Q: How can a nanobody grip a helical surface where charged side chains lie among aromatic and aliphatic ones?

A: It must cover nonpolar patches while leaving buried polar groups with hydrogen-bond partners. The target here is a DUF309 domain-containing protein from Hyphomicrobiales. Every structure, and every gain, loss or tie, is a computational estimate rather than a measurement.

Q: The target sequence is: MKIVAVEDSLNSDVFRWGIDLFNHGYYWEAHEAWEPLWHAAQQSAQHRQFFKGLILLAAAGVKIREGKRVAAARHAARAAALFRRVALLPSRPF

The starting nanobody, our first reference, is: QVQLQESGGGLVQAGGSLRLSCAASGSNLATYAMGWYRQAPGKQREFVAISNSAATALAGSVKGRFTISRDNAKNTVYLQMNSLEPEDTAVYYCNVSRFSEEYWGQGTQVTVSA

Folding the sequences together gives this model.
Amino acid sequence: MKIVAVEDSLNSDVFRWGIDLFNHGYYWEAHEAWEPLWHAAQQSAQHRQFFKGLILLAAAGVKIREGKRVAAARHAARAAALFRRVALLPSRPF
Amino acid sequence: QVQLQESGGGLVQAGGSLRLSCAASGSNLATYAMGWYRQAPGKQREFVAISNSAATALAGSVKGRFTISRDNAKNTVYLQMNSLEPEDTAVYYCNVSRFSEEYWGQGTQVTVSA
């Protein structure tokens, strides 16, 4: 997956904190860190889709911890679809 | 399932203040992000403010003038708008979101006259 270059949101301490939380299995906390960034990224459809993908991936982790495998799979599938859409958009900043 | 009722809009002179409220019903929303967007005539809807248990974010254009708060016992989010300017004129929409869920209110009109 390509990282969309976003000077405002992807360089933020909040974004990086969410990555650390996610990588340590704190999925609920990771989604909470990224949710406000998703709302604030109103200027770019690519950034909004990317953040929503991350939020849904974290949601899948939450559902796995709750033993809700069907809900987890649904969130993961939607996250993958959002990441694929971002990767296929023409005129990406990369 | 979630129903949102905005209130508090109206006409105010520049420099004035308004407080918007959005009451939610249908479920406990303590685990949701709650906030506000706005749409001026002929423009795209834009982000204003959002709050969850981890963070609060405001649009740069309203930072320092607007404050968002919430009362989880009442399932209500508030937008305190101070130092209002004519460019703040818009329909203000309540937004409630979590994971893939997103709900919108019907909107409340705010008009700021010179």
């Amino acid at each position: 997956m390509k990282i969309v270059a976003v000077e405002d949101s992807l360089n933020s301490d909040v974004f990086r904190w969410g990555i650390d939380l996610f990588n340590h299995g704190y999925y609920w906390e990771a989604h909470e860190a990224w949710e406000p960034l998703w709302h604030a990224a109103q200027q770019s459809a690519q950034h909004r889709q990317f953040f929503k993908g991350l939020i849904l991936l974290a949601a899948a982790g939450v559902k796995i911890r709750e033993g809700k495998r069907v809900a987890a799979a649904r969130h993961a599938a939607r996250a993958a679809a959002l990441f694929r859409r971002v990767a296929l958009l023409p005129s990406r900043p990369f | 399932q979630v129903q949102l009722q905005e209130s508090g809009g109206g006409l105010v002179q520049a420099g004035g203040s308004l407080r918007l409220s959005c009451a939610a019903s249908g479920s406990n929303l303590a685990t949701y992000a709650m906030g506000w967007y706005r749409q001026a005539p002929g423009k795209q809807r834009e982000f204003v403010a959002i709050s969850n248990s981890a963070a609060t974010a405001l649009a740069g254009s309203v930072k320092g003038r607007f404050t968002i708060s919430r009362d989880n016992a009442k399932n209500t989010v508030y937008l305190q708008m101070n130092s209002l300017e004519p460019e703040d004129t818009a329909v203000y929409y309540c937004n409630v979101s979590r994971f893939s869920e997103e709900y919108w209110g019907q909107g409340t009109q705010v008009t700021v006259s010179a």

Numbering runs sequentially along each chain, without an antibody scheme. Binder Ser53, in CDR2, hydrogen-bonds to target Glu32. Should S53G be avoided?

A: Yes, predicted binding drops sharply, with no reliable pose. Glycine removes the hydroxyl and may also make the loop too flexible.

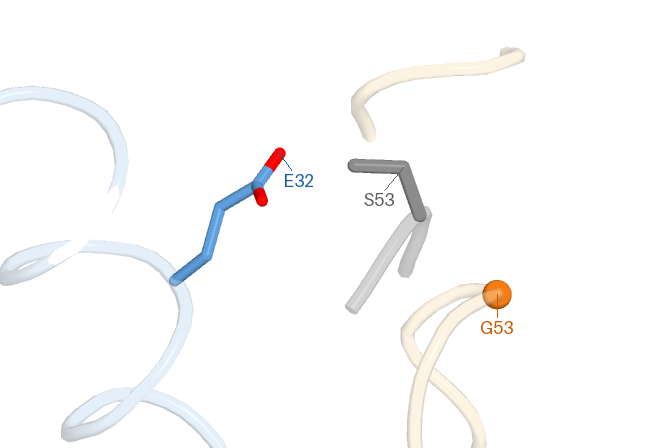
S53G beside target Glu32, with the old side chain gray, the new orange and target residues blue. Dashes in these pictures mark polar contacts in a single prediction; the text follows the consensus of the predictions, so the two can differ.

Q: Binder Ile50, in CDR2, rests against target Pro36 and His39. Is the I50V variant a stronger binder than the reference?

A: Yes, it is predicted stronger and becomes the reference. Valine keeps both contacts, and binder framework Tyr37 now reaches target Gln42. The smaller branched side chain may let the surfaces settle together.

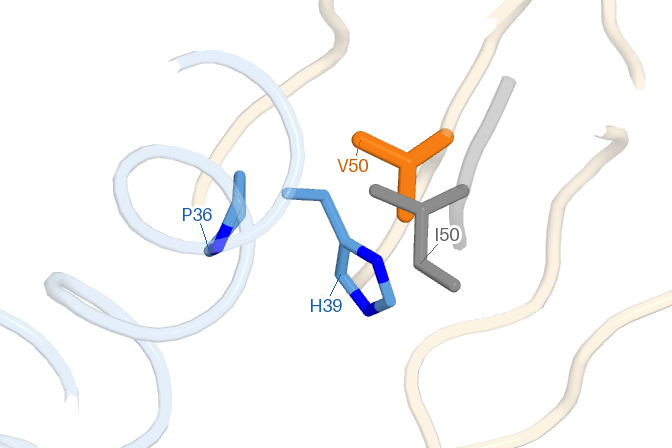
I50V with target Pro36 and His39.

Q: Binder Ser100, in CDR3, only grazes target Leu56 and His75. Would S100L be preferred?

A: Yes, it binds better in the model and is carried forward. Leucine nestles against target Trp38, Lys52, Ile55 and Leu56, probably covering a nonpolar patch that serine cannot. Its backbone and that of binder Arg98 gain hydrogen bonds to target Glu35, though binder Phe99 loses one to target Lys52.

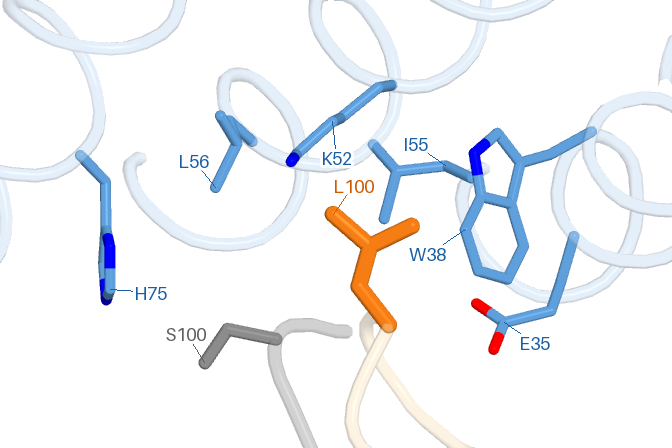
S100L with target Glu35, Trp38, Lys52, Ile55, Leu56 and His75.

Q: Binder Ala54 touches target Glu32 and Ala33, and binder Leu58 brushes target Val6. Binder Phe99 lies against target Trp28, His31, Ala58 and Ala59, with backbone bonds to His31 and Glu35. Should combining A54V, L58G and F99H be avoided?

A: Yes, predicted binding falls steeply, leaving no dependable pose. Polar histidine may suit that largely nonpolar pocket poorly, but any of the substitutions could be responsible.

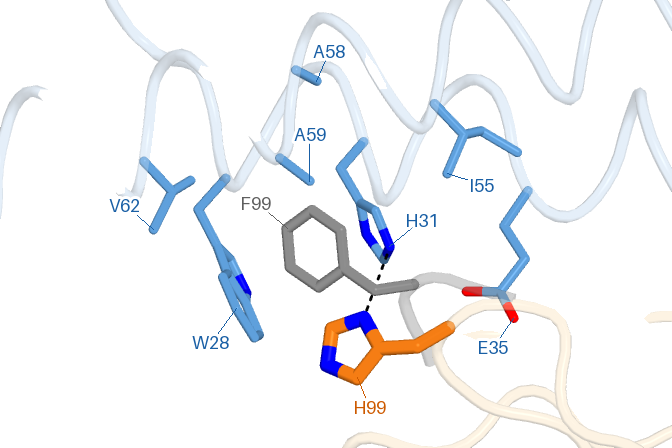
F99H with target residues including Trp28, His31 and Ala59.

Q: Binder Asn52 bonds to target Glu32's backbone and touches Pro36, binder Ser53 bonds to target Glu32, and binder Glu102 meets target Trp38. Is the N52H, S53N, E102I variant stronger?

A: No, it is predicted far weaker, with no trustworthy placement. Disturbing CDR2's hydrogen bonds is a plausible but unisolated cause.

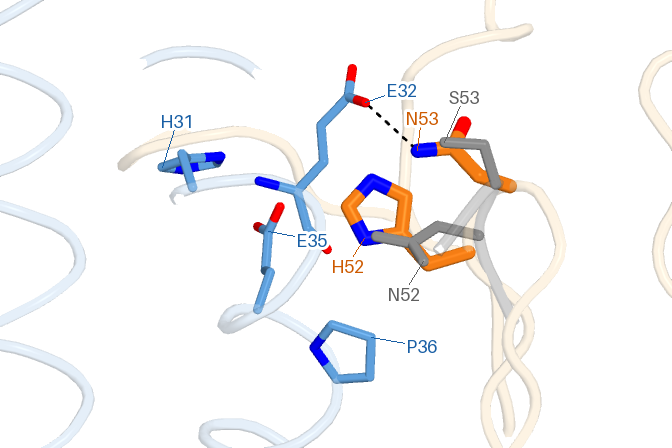
N52H and S53N with target His31, Glu32, Glu35 and Pro36.

Q: Binder Thr56, in CDR2, touches target Ile3 and pairs backbones with Val4. Binder Leu100 covers its patch, and Glu102 touches target Trp38. Would T56L, L100G and E102W together be preferred?

A: No; neither design is predicted to bind better, so the reference stays. Binder Leu56 extends the pairing to target Val6, and binder Trp102 spans target Trp38, His39 and Gln42. These gains may offset the packing lost with Gly100, whose backbone bonds to target Glu35 and Lys52.

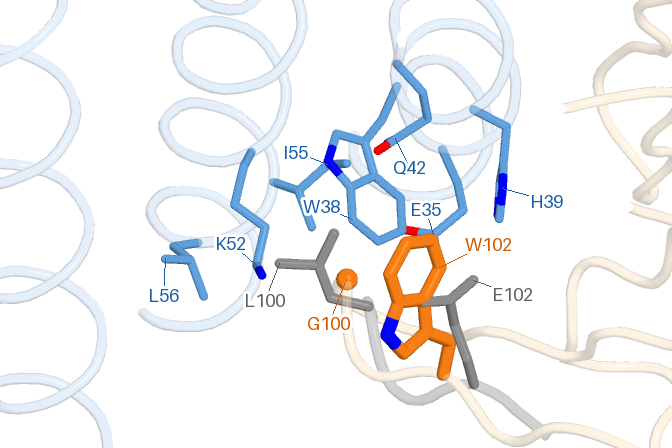
L100G and E102W with target residues including Glu35, Trp38 and His39.

Q: Should T56S, shortening the binder threonine that touches target Ile3, be avoided?

A: Not necessarily; it is computed to be neutral and is not kept. Serine loses that contact but retains the bond to target Val4, suggesting the backbone matters more here.

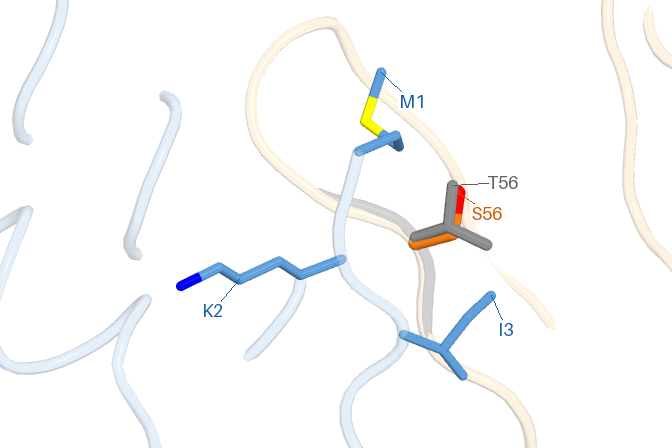
T56S with target Met1, Lys2 and Ile3.

Q: Is T56F, placing a ring at that same contact with target Ile3, stronger?

A: No, predicted binding is equivalent, and threonine stays. Phenylalanine touches target Ile3, Val4 and Ala5 and pairs backbones with Val4 and Val6, while binder Ala54 leaves target Ala33. Additional contacts need not bring an advantage.

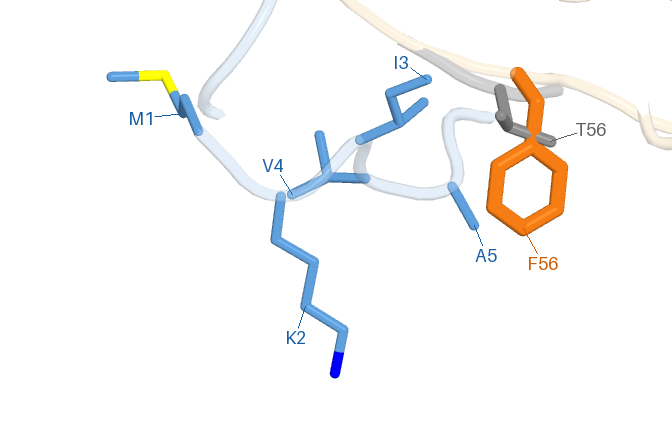
T56F with target Met1 through Ala5.

Q: Binder Val50 touches target Pro36 and His39, binder Phe99 occupies the pocket by target Trp28, and binder Leu100 covers the patch by target Trp38. Would V50L, F99L and L100W together be preferred?

A: No, the reference binds far better in the model, and the variant has no convincing pose. All remain hydrophobic, so shape may be the problem, though the culprit is unknown.

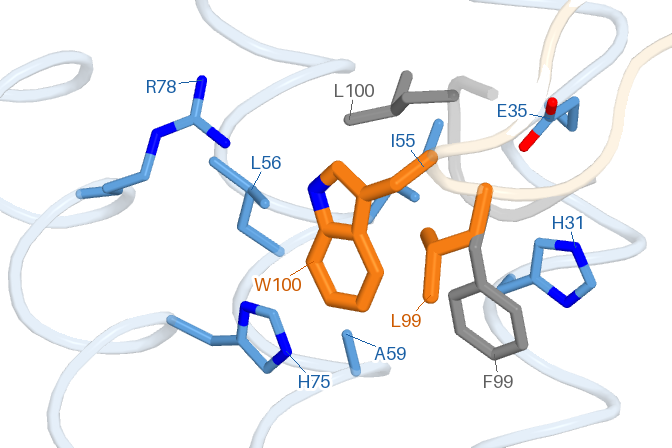
F99L and L100W overlaid on the earlier pose, with target residues including His31, Ile55 and Leu56.

Q: Binder Thr31, in CDR1, skims target Trp28 and Glu32, while binder Val50 and Phe99 sit as just described. Should combining T31G, V50T and F99W be avoided?

A: No, it boosts predicted binding and gives the new reference. Binder Trp99 keeps phenylalanine's contacts and adds target Ile55 and Val62. Binder Thr50 preserves valine's contacts, and Gly31 remains peripheral. The larger ring plausibly fills the pocket better, but its contribution is not isolated.

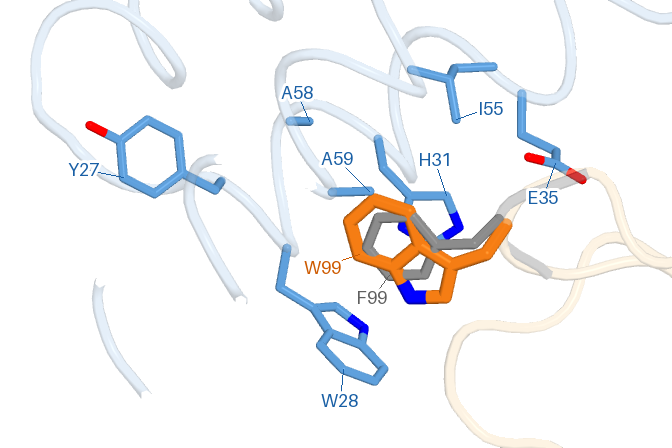
F99W with target residues including Trp28, His31, Ile55 and Ala59.

Q: Binder Thr56 now touches target Met1 and Ile3 and pairs backbones with Lys2 and Val4. Is T56K stronger?

A: No, it is modelled as equivalent and is not adopted. Lysine loses target Ile3 but keeps Met1 and both backbone partners, again suggesting that side-chain identity matters little.

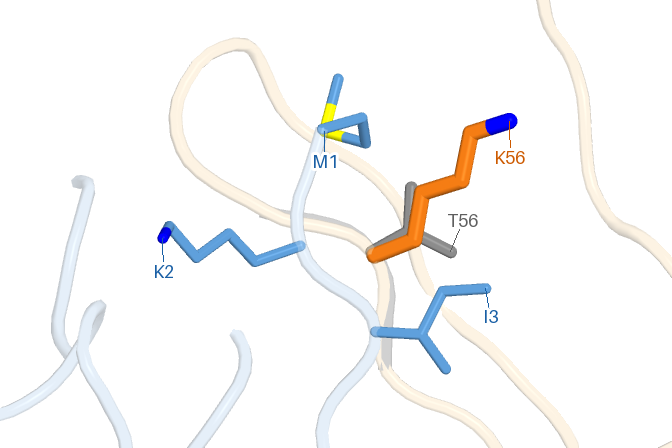
T56K with target Met1, Lys2 and Ile3.

Q: Binder Asn95, in CDR3, hardly reaches target His39. Would N95Y be preferred?

A: No, the reference is predicted to bind better. Tyrosine contacts and hydrogen-bonds to target His39, and binder Tyr37 gains a bond to target Arg48, but binder Thr50 loses His39. Crowding around that histidine may outweigh the gains.

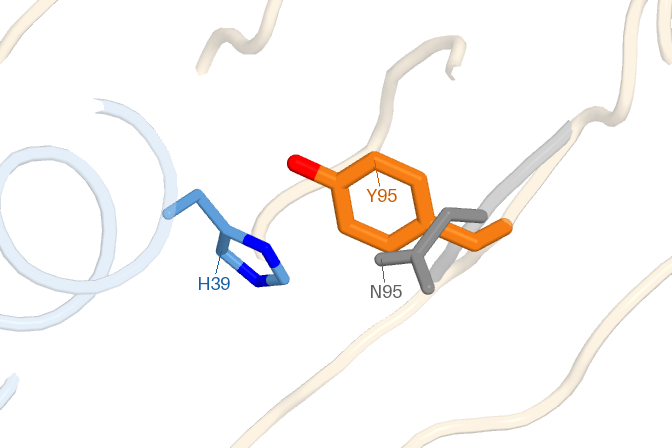
N95Y with target His39.

Q: Binder Leu58, in CDR2, lightly brushes target Ile3 through Val6. Should L58I be avoided?

A: Not necessarily; the prediction is neutral, and leucine stays. Isoleucine pairs backbones with target Val4 and Val6, and the contacts do not explain why this brings no benefit.

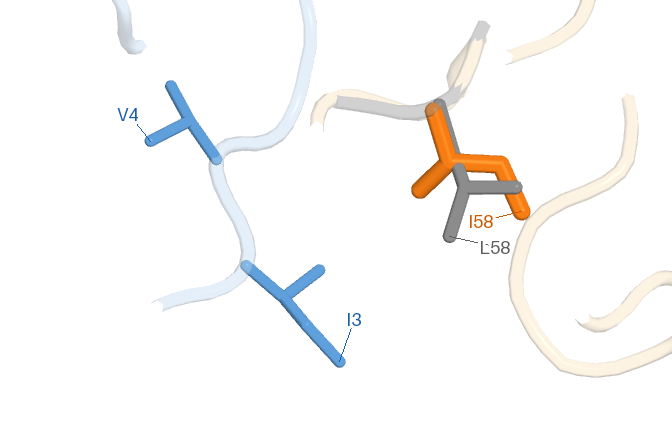
L58I with target Ile3 and Val4.

Q: Binder Ser51 grazes target Met1, binder Ala55 touches target Val14 and Pro36, and binder Thr56 pairs with the target's N-terminal strand. Is the S51P, A55R, T56S variant stronger?

A: No, it is predicted much weaker, without a credible pose. T56S alone is neutral in an earlier reference, so suspicion falls on proline distorting CDR2 or arginine crowding a nonpolar contact.

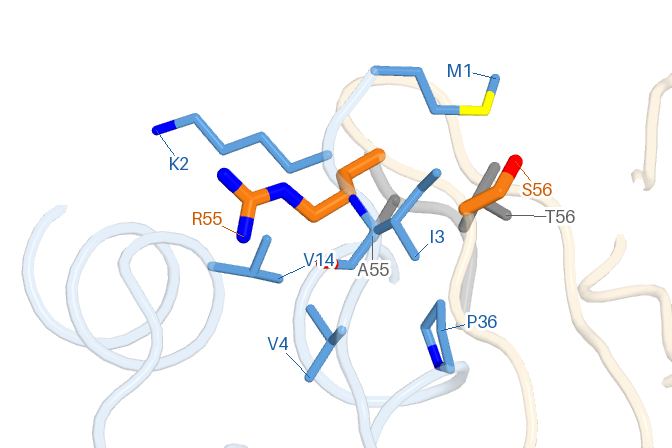
A55R and T56S overlaid on the earlier pose, with target residues including Ile3, Val14 and Pro36.

Q: Binder Gly31 and Ser53 now both only skim target Glu32, while binder Ser97 hydrogen-bonds to target Glu35 and His39. Would G31D, S53H and S97A together be preferred?

A: No, the reference binds better in the model. Binder His53 bonds to target Glu32, but binder Asp31 brings a like charge near it, and Ala97 forfeits both of serine's bonds. Repulsion and unpartnered polar groups could each contribute.

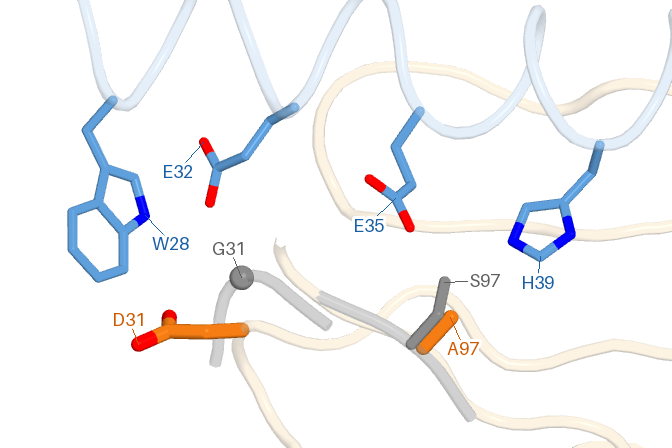
S97A and G31D with target Trp28, Glu32, Glu35 and His39.

Q: Binder Thr50 sits against target Pro36 and His39. Should T50P be avoided?

A: Yes, predicted binding plunges, and no reliable pose emerges. Proline lacks an amide hydrogen and restricts the backbone, probably distorting the start of CDR2.

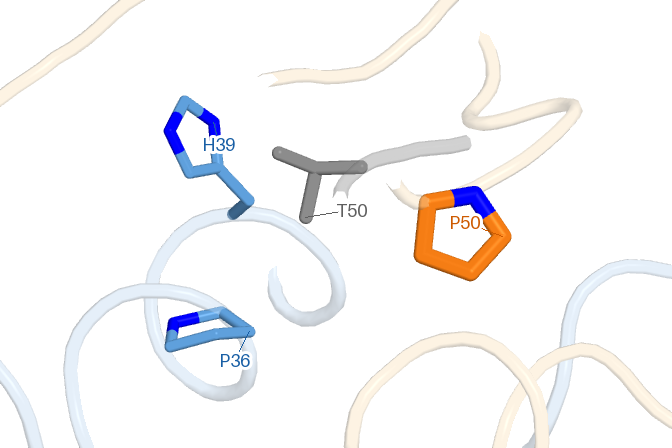
T50P with target Pro36 and His39.

Q: Binder Leu100 touches target Trp38, Lys52, Ile55 and Leu56, and its backbone bonds to Glu35. Is L100P stronger?

A: No, it is predicted far weaker. Proline makes no lasting contact, and binder Trp99 shifts from target Trp28, His31 and Ala58 toward Lys52. Since glycine here keeps the bond to target Glu35, proline's missing amide hydrogen and rigidity are likely causes.

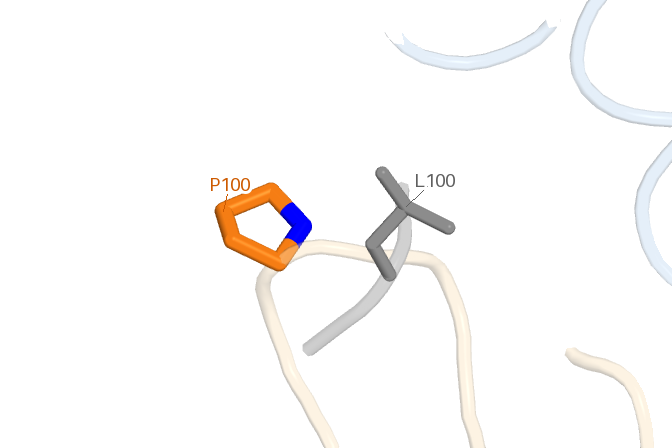
L100P, with the old binder overlaid on the new pose.

Q: Which design is best overall?

A: The one carrying T31G, I50T, F99W and S100L. It is predicted to bind far better than the start, with a confidently modelled interface.

Its sequence is: QVQLQESGGGLVQAGGSLRLSCAASGSNLAGYAMGWYRQAPGKQREFVATSNSAATALAGSVKGRFTISRDNAKNTVYLQMNSLEPEDTAVYYCNVSRWLEEYWGQGTQVTVSA

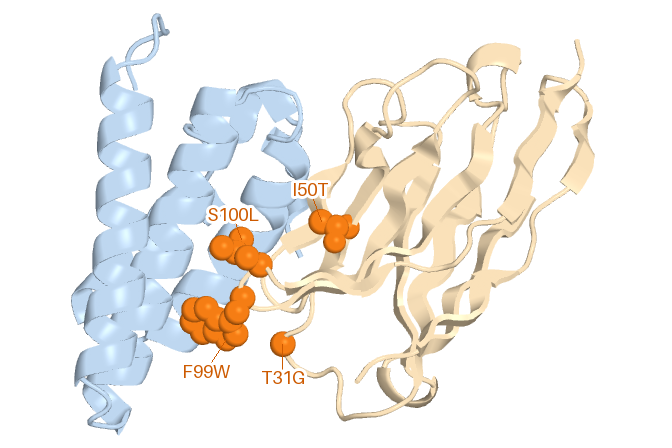
The final complex, with the target pale blue, the binder pale orange and side chains differing from the start as orange spheres.

Q: What does this target want from a binder?

A: The predictions favor a CDR3 with a large aromatic at binder position 99, reaching from target Trp28 to Val62, and leucine at 100, against target Trp38, Ile55 and Leu56. Binder Ser97 and the following backbone supply hydrogen bonds to target Glu35, while framework Tyr37 and Phe47 cover target His39 and Gln42.

In CDR2, they favor valine or threonine at 50, against target Pro36 and His39, and retaining Asn52, Ser53 and the small Ala54 and Ala55. Binder position 56 pairs through its backbone and accepts varied side chains.

They disfavor proline at binder positions 50 and 100, glycine at 53 and tyrosine at 95. Less certainly, they argue against negative charge near target Glu32 and losing binder Ser97's hydroxyl.